# Mutating a minibinder against a Helicobacter HAD-IB hydrolase

The target is a HAD-IB family hydrolase from Helicobacter, possibly a single domain of it. Its site combines a hydrophobic helical surface, flanked by basic residues, with polar loops.

Target sequence: MKIAFFDFDGTITYGDSFAKFLKFVLGARFYIKILQNLHILILYKLNIIDNATTKQKILKSCLGGKSWADISKKCDEFVEFLESYCKDSAKSKLFWHKSEGHKVAIVSASFEQYLRPLCDKWGIDLMATSMEIKDGVITGRFDKPNCYGAQKVARIKEKYDLSAFECIYVYGDTRGDKEMLELASPNCGFYRIFS

Starting binder, 79 residues: QPIDIDDLDDEELEMARFYRRMLRTPPFRGFIRAMFKAFLSLDNEDDDDEEEEDEEEKEEEFEEEVEEMAEELERLYEQ

The predicted pose of the binder on its target:
């Protein structure tokens, strides 16, 4: 059995999907929300708060208190955009793995709530950051740790026994994929190969 | 779905007017662009992996986002 792990943003897609999702949900109000969060972005640029904290605070500002029922409809509708935002070369490689009978998983710092419908459509596994949903409401907190760097490896090892696979393929494009890329079998780690 | 002006409270309307003015003022436009760049790259933030070729393409993407933002704010301001 062989397995393929794909980073999503920047690897499969042309760019980051979180801001695109927020803009899709909020419309023009998205720009007002960015203004309201300028102080958070300044703290991030000054290295006072880290990426995960910045993302969590923006998530809470934009979606905190909103009905999951309403937002989940947006997640379903967002699939059409996500598919158009994917590089053809990356999709071809991903589906080649499926055609060979390999297990395929996306491992992403993006939120599983809007990635899950795409992964279900493609019939592949997903390990991602997760929004906390309590009593049908998005709280603005993470339900699982930010799926980035070493956490990607931890999530992979929680779900799979890697010794059971004769070949491990890994596709990534940033330093946040360094630890995951180190899991790859010889000549099966691919860095920035899609265009 | 566009935001109806009736959906925005007074604070949101004042924020939109201020932001529109900032986008028309070059020093503040540059500052806003930098903050958008930080936000738009949260999941893909490694500077060492963003060399010259990628930077030019990303600059075009950011410029498109800034222009789209300006257009949306003008639409809201038109009542």
């Amino acid at each position: 059995m062989k397995i393929a792990f794909f980073d999503f943003d920047g690897t499969i897609t042309y760019g980051d999907s979180f801001a695109k999702f927020l803009k899709f949900v909020l419309g023009a109000r998205f720009y007002i929300k960015i203004l309201q969060n300028l102080h958070i972005l300044i703290l991030y640029k000054l290295n006072i708060i880290d990426n995960a904290t910045t993302k969590q605070k923006i998530l809470k500002s934009c979606l905190g208190g909103k009905s999951w029922a309403d937002i989940s409809k947006k997640c379903d509708e967002f699939v059409e955009f996500l598919e158009s935002y994917c590089k053809d070369s990356a999709k071809s490689k991903l589906f080649w793995h499926k055609s060979e009978g390999h297990k395929v998983a996306i491992v992403s710092a993006s939120f599983e709530q809007y990635l899950r419908p795409l992964c279900d459509k493609w019939g592949i596994d997903l390990m991602a950051t997760s929004m906390e949903i309590k009593d049908g409401v998005i709280t603005g907190r993470f339900d699982k740790p930010n799926c980035y760097g070493a956490q990607k490896v931890a999530r992979i090892k929680e779900k799979y026994d890697l010794s059971a696979f004769e070949c491990i393929y890994v596709y990534g494009d940033t330093r946040g994929d360094k630890e995951m890329l180190e899991l790859a079998s010889p000549n099966c780690g691919f860095y920035r190969i899609f265009s | 779905q566009p935001i109806d002006i009736d959906d925005l409270d007074d604070e949101e309307l004042e924020m939109a007017r201020f932001y529109r003015r900032m986008l028309r003022t070059p020093p503040f436009r540059g500052f806003i662009r930098a903050m958008f760049k930080a936000f738009l790259s949260l999941d893909n933030e490694d500077d060492d992996d963003e060399e010259e070729e990628d930077e030019e393409e990303k600059e075009e993407e950011f410029e498109e986002e800034v222009e789209e933002m300006a257009e949306e704010l003008e639409r809201l301001y038109e009542q």

All structures and binding effects here are computed, and none is measured. Each candidate derives from the parent sequence, the best design so far, and replaces it only when the predicted effect is positive.

## 1. Y19Q

The predicted effect of Y19Q is negative. In binder helix 1, Tyr19 rests against target Tyr31 and Leu35. Glutamine touches target Ile32 and Leu35 and hydrogen-bonds to the backbone of Tyr31 and Ile32, which apparently does not compensate for losing the ring.

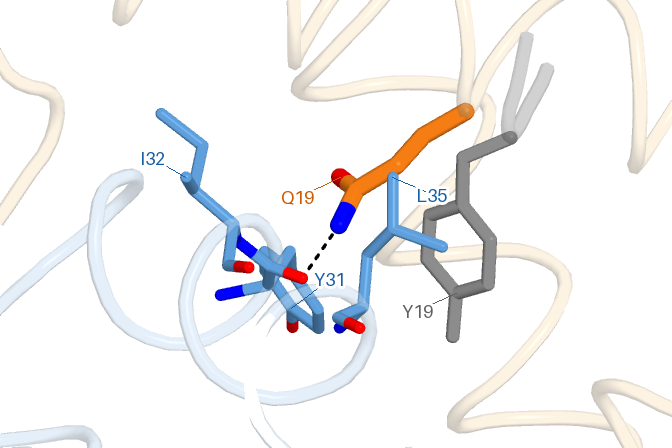
Y19Q with target Tyr31, Ile32 and Leu35, showing the old side chain in gray, the new in orange and the target in blue. In every panel, a dashed line is a polar contact in that particular model; a bond that most other predictions lack is treated as absent in the text.

## 2. P2H+N44T

P2H+N44T has a strongly positive predicted effect. Both positions lie in binder loops. His2 grazes target Ala28, where proline had no stable contact, while position 44 moves from target Thr174 to Asp9, Gly15 and Asp16. Binder Asp46 also gains a salt bridge to target Arg192. Their contributions cannot be separated, and both mutations carry forward.

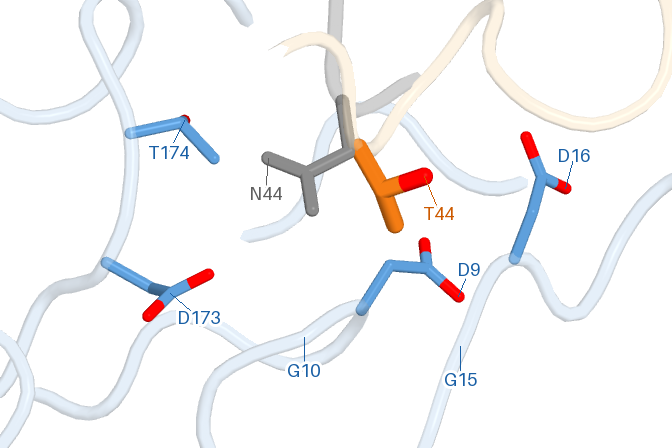
N44T with target Asp9, Gly15, Asp16 and Thr174.

## 3. M35F+T44F

For M35F+T44F, the predicted effect is strongly negative. Met35, in binder helix 2, spans target Leu38, Leu41, Ile42 and Lys45, whereas phenylalanine keeps only the leucines. Binder position 44 leaves target Asp9, Gly15 and Asp16 for Asn51. Either site may fit a rigid ring poorly.

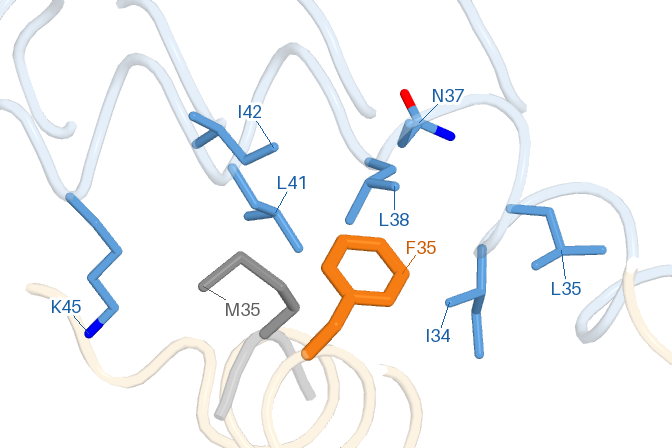
M35F with target Leu38, Leu41, Ile42 and Lys45.

## 4. M69K

M69K gives a large negative predicted effect. Met69, in binder helix 3, lies against target Tyr31 and Leu35. The candidate cannot be placed reliably, so its contacts are unknown, but a charge on this hydrophobic patch is plausibly costly.

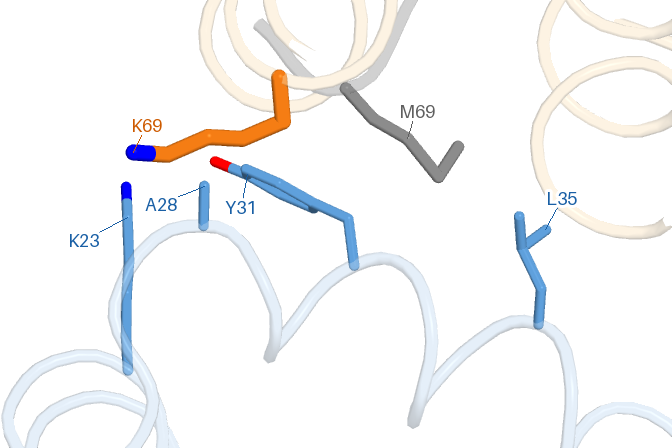
M69K overlaid on the parent's pose, with target Tyr31 and Leu35.

## 5. A38S+D47E

With A38S+D47E, the predicted effect is strongly negative. Ala38, in binder helix 2, touches target Tyr44 and Lys45, and the more polar serine keeps only Tyr44. Binder loop residue 47 loosens against target Arg175, and binder Gln1 loses its backbone hydrogen bond to target Ala28. No single cause is isolated.

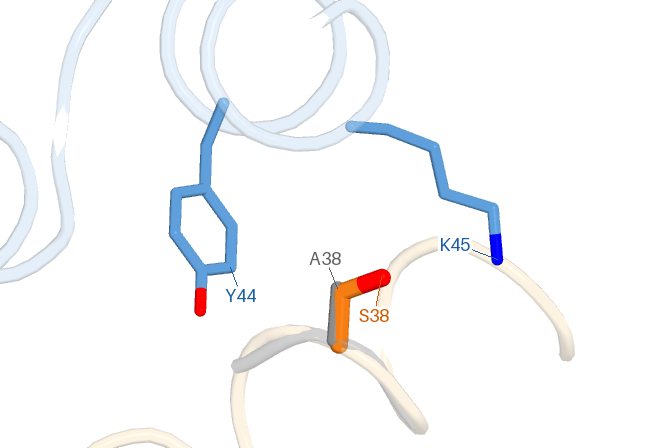
A38S with target Tyr44 and Lys45.

## 6. Y19W+F39L

The predicted effect of Y19W+F39L is negative. Tryptophan keeps the parent tyrosine's contacts with target Leu35 and Leu38. In binder helix 2, Leu39 retains target Ala19, Phe30, Ile34 and Leu41 but misses Phe18, Leu22 and Ile58. This candidate cannot distinguish a cost of the larger ring from one of the smaller leucine.

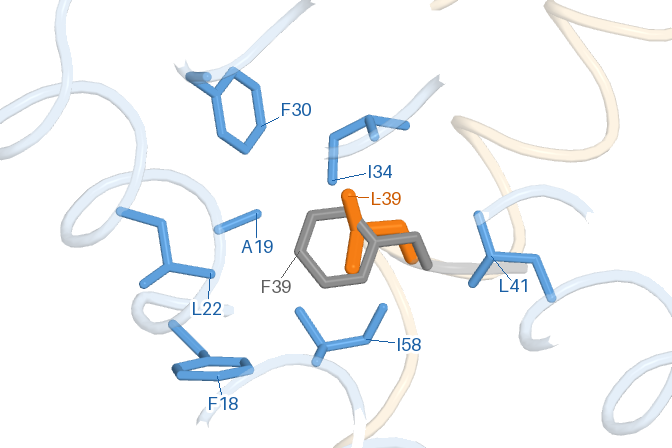
F39L with target Phe18, Leu22, Phe30, Ile34 and Ile58.

## 7. I3Q+E65Q

I3Q+E65Q is strongly negative in its predicted effect. Binder loop residue 3 lets go of target Ala28 and Ile32. In binder helix 3, Glu65 has a salt bridge to target Lys23 and a hydrogen bond to Tyr31, while neutral glutamine merely brushes Tyr31. Lost packing, lost charge pairing or both may be responsible.

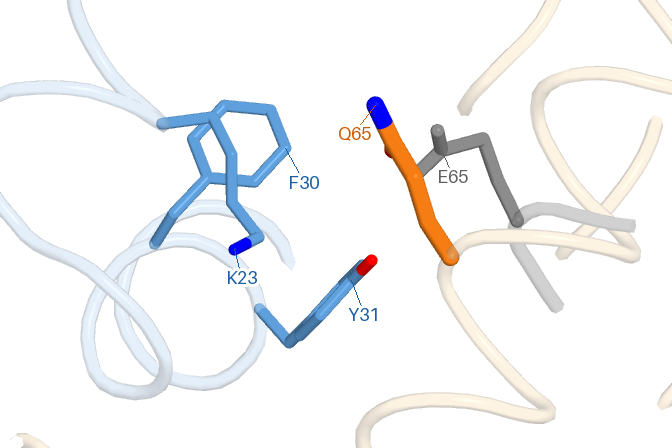
E65Q with target Lys23, Phe30 and Tyr31.

## 8. E45T+D46N

The predicted effect of E45T+D46N is about neutral, so the parent sequence stays. Binder loop residue 45 loses its hydrogen bond to target Tyr44, and residue 46 trades a salt bridge with target Arg192 for contact with Arg175. The original polar pairings appear dispensable.

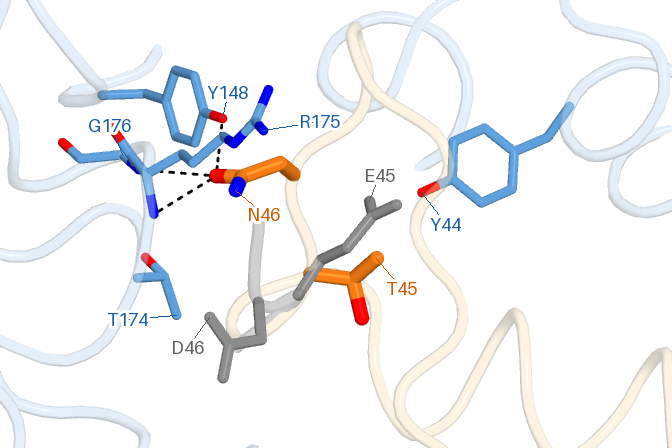
E45T+D46N with target Tyr44 and Arg175, the old binder overlaid on the new pose.

## 9. E45N+D46Y

E45N+D46Y also leaves the prediction essentially unchanged and is not kept. The same hydrogen bond and salt bridge give way to glancing contacts with target Tyr44 and Arg192, again suggesting that neither acidic side chain is needed.

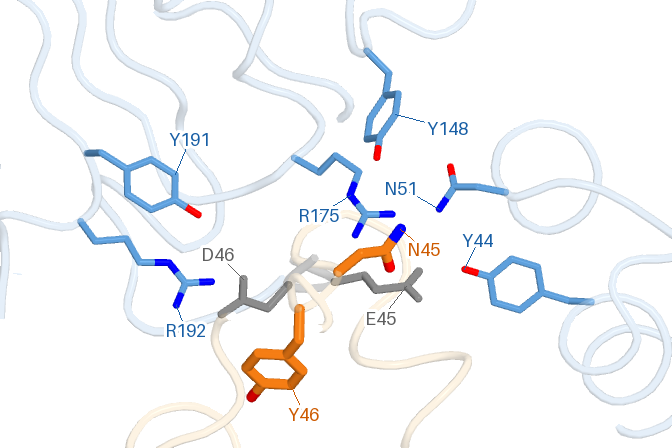
E45N+D46Y with target Tyr44, Arg175 and Arg192.

## 10. E61D

E61D produces a large negative predicted effect. Glu61, in binder helix 3, forms a salt bridge with target Lys20, whereas aspartate makes no lasting contact. Binder Met15 also loses target Ile32. With the charge unchanged and the side chain one methylene shorter, reach is the likely problem.

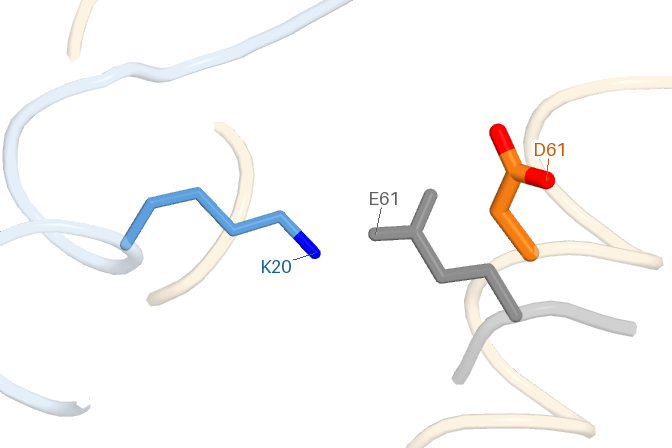
E61D with target Lys20.

## 11. E45G

For E45G the predicted effect is positive, and the mutation joins the parent sequence. Glycine gives up the hydrogen bond to target Tyr44 and has no stable contact itself. Elsewhere, binder Glu12 gains a hydrogen bond to target Gln36, and binder Met69 reaches target Ile34. Local contacts do not explain the gain. Since the threonine and asparagine candidates also remove this charge without benefit, backbone freedom may be what helps.

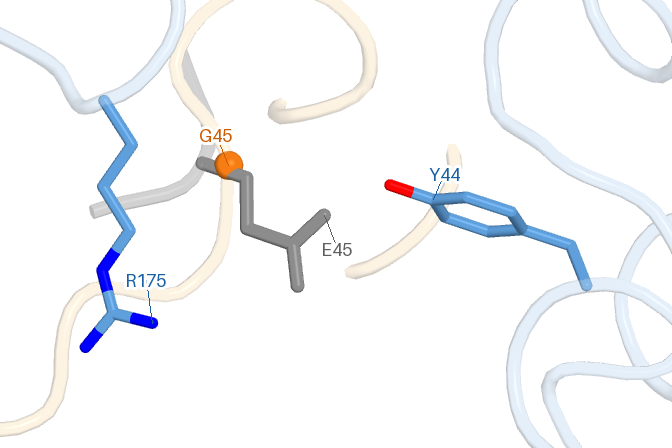
E45G with target Tyr44 and Arg175.

## 12. D7W+E61A

D7W+E61A has a strongly negative predicted effect. Binder loop residue 7 keeps its backbone hydrogen bond to target Arg29, but Ala61 cannot pair with target Lys20. This agrees with E61D, although tryptophan may contribute, as binder Gln1, Ile3 and Glu12 also lose interactions.

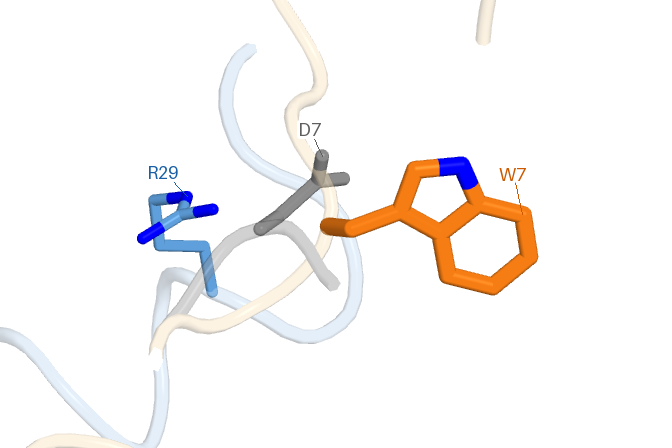
D7W with target Arg29.

## 13. L8I+S41N

The predicted effect of L8I+S41N is strongly negative. Binder loop residue 8 shifts from target Ile32 to Arg29, while helix 2 residue 41 only skims target Asp16 in either form. Binder Gln1 loses its bond to target Ala28, and binder Ile3 loses target Ile32. Isoleucine's branching near the backbone may unsettle this segment, though it is not tested alone.

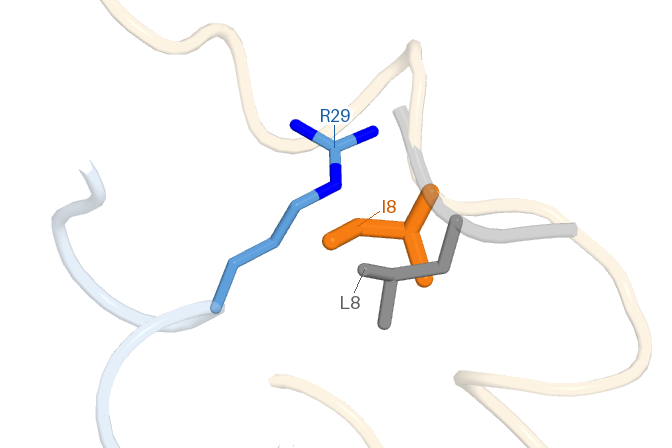
L8I with target Arg29, the old binder overlaid on the new pose.

## 14. I3L+F39L

I3L+F39L has a positive predicted effect, and both mutations carry forward. Binder Leu3 keeps target Ala28 and Ile32 and adds Arg29, while binder Gln1 gains target Gly27. Binder Leu39 again gives up target Phe18, Leu22 and Ile58. Its different fate in candidate 6 suggests that the accompanying mutation matters, but the parent sequences differ too, and F39L is never isolated.

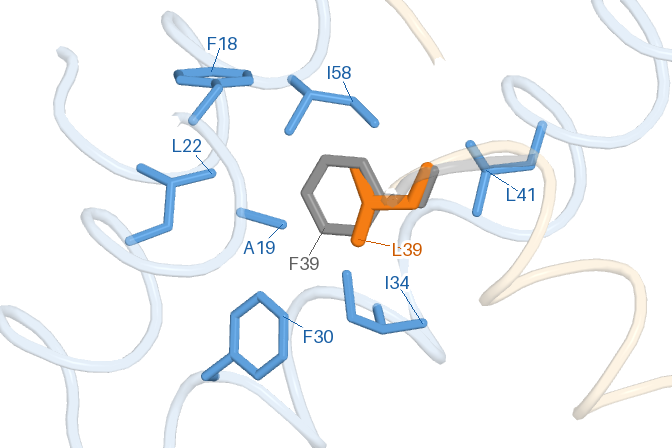
F39L with target Ala19, Phe30, Ile34 and Leu41.

## 15. L3Y+E65D

With L3Y+E65D comes a large negative predicted effect. Binder Tyr3 leaves target Ala28, Arg29 and Ile32 for Tyr31, and binder Gln1 detaches from target Gly27 and Ala28. Binder Asp65 preserves the bonds to target Lys23 and Tyr31, so the displaced N-terminus is the likelier cause, though unproven.

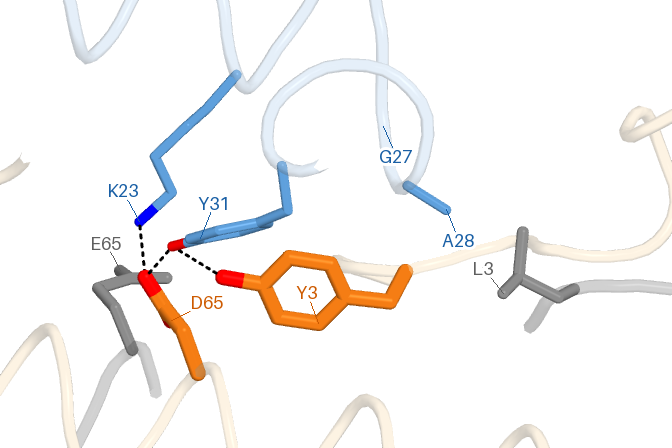
L3Y+E65D with target Lys23, Ala28 and Tyr31, the old binder overlaid on the new pose.

## 16. D7E+F36H

The predicted effect of D7E+F36H is strongly negative. Binder residue 7 keeps its backbone bond to target Arg29. In binder helix 2, Phe36 contacts target Phe30, Tyr31 and Ile34, whereas histidine retains only Ile34. A smaller, polar ring probably suits this patch poorly, but D7E may share the cost.

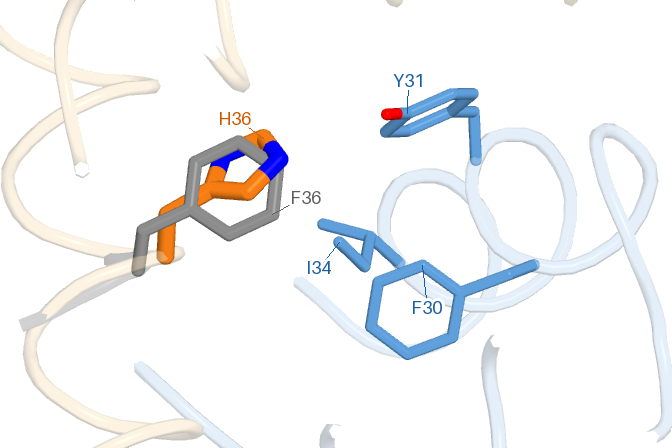
F36H with target Phe30, Tyr31 and Ile34.

## The final design and what the target favors

Candidate 14 is the best overall. It carries P2H+I3L+F39L+N44T+E45G, with a strongly positive predicted effect relative to the start.

Final sequence: QHLDIDDLDDEELEMARFYRRMLRTPPFRGFIRAMFKALLSLDTGDDDDEEEEDEEEKEEEFEEEVEEMAEELERLYEQ

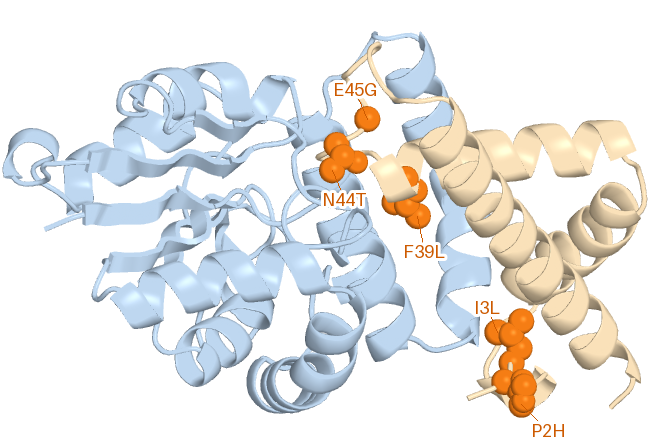
The final complex, with the target pale blue, the binder pale orange and side chains changed from the start as orange spheres.

The predictions favor a hydrophobic binder face against target Phe30 through Ile42: tyrosine at 19, methionine at 35 and 69, phenylalanine at 36 and alanine at 38, with leucine sufficient at 39. At the binder's N-terminus, they favor leucines at 3 and 8 against target Ile32.

Beside that face, they favor acidic binder residues at 61 and 65 opposite target Lys20 and Lys23, with glutamate's full length at 61. The binder loop does best with compact Thr44 near target Asp9 and Asp16, followed by Gly45, while position 46 appears tolerant.

Single mutations argue against glutamine at binder position 19, aspartate at 61 and lysine at 69. Paired mutations argue, less directly, against aromatic rings at 3, 35 and 44, isoleucine at 8, and polar replacements at 3, 36 and 38.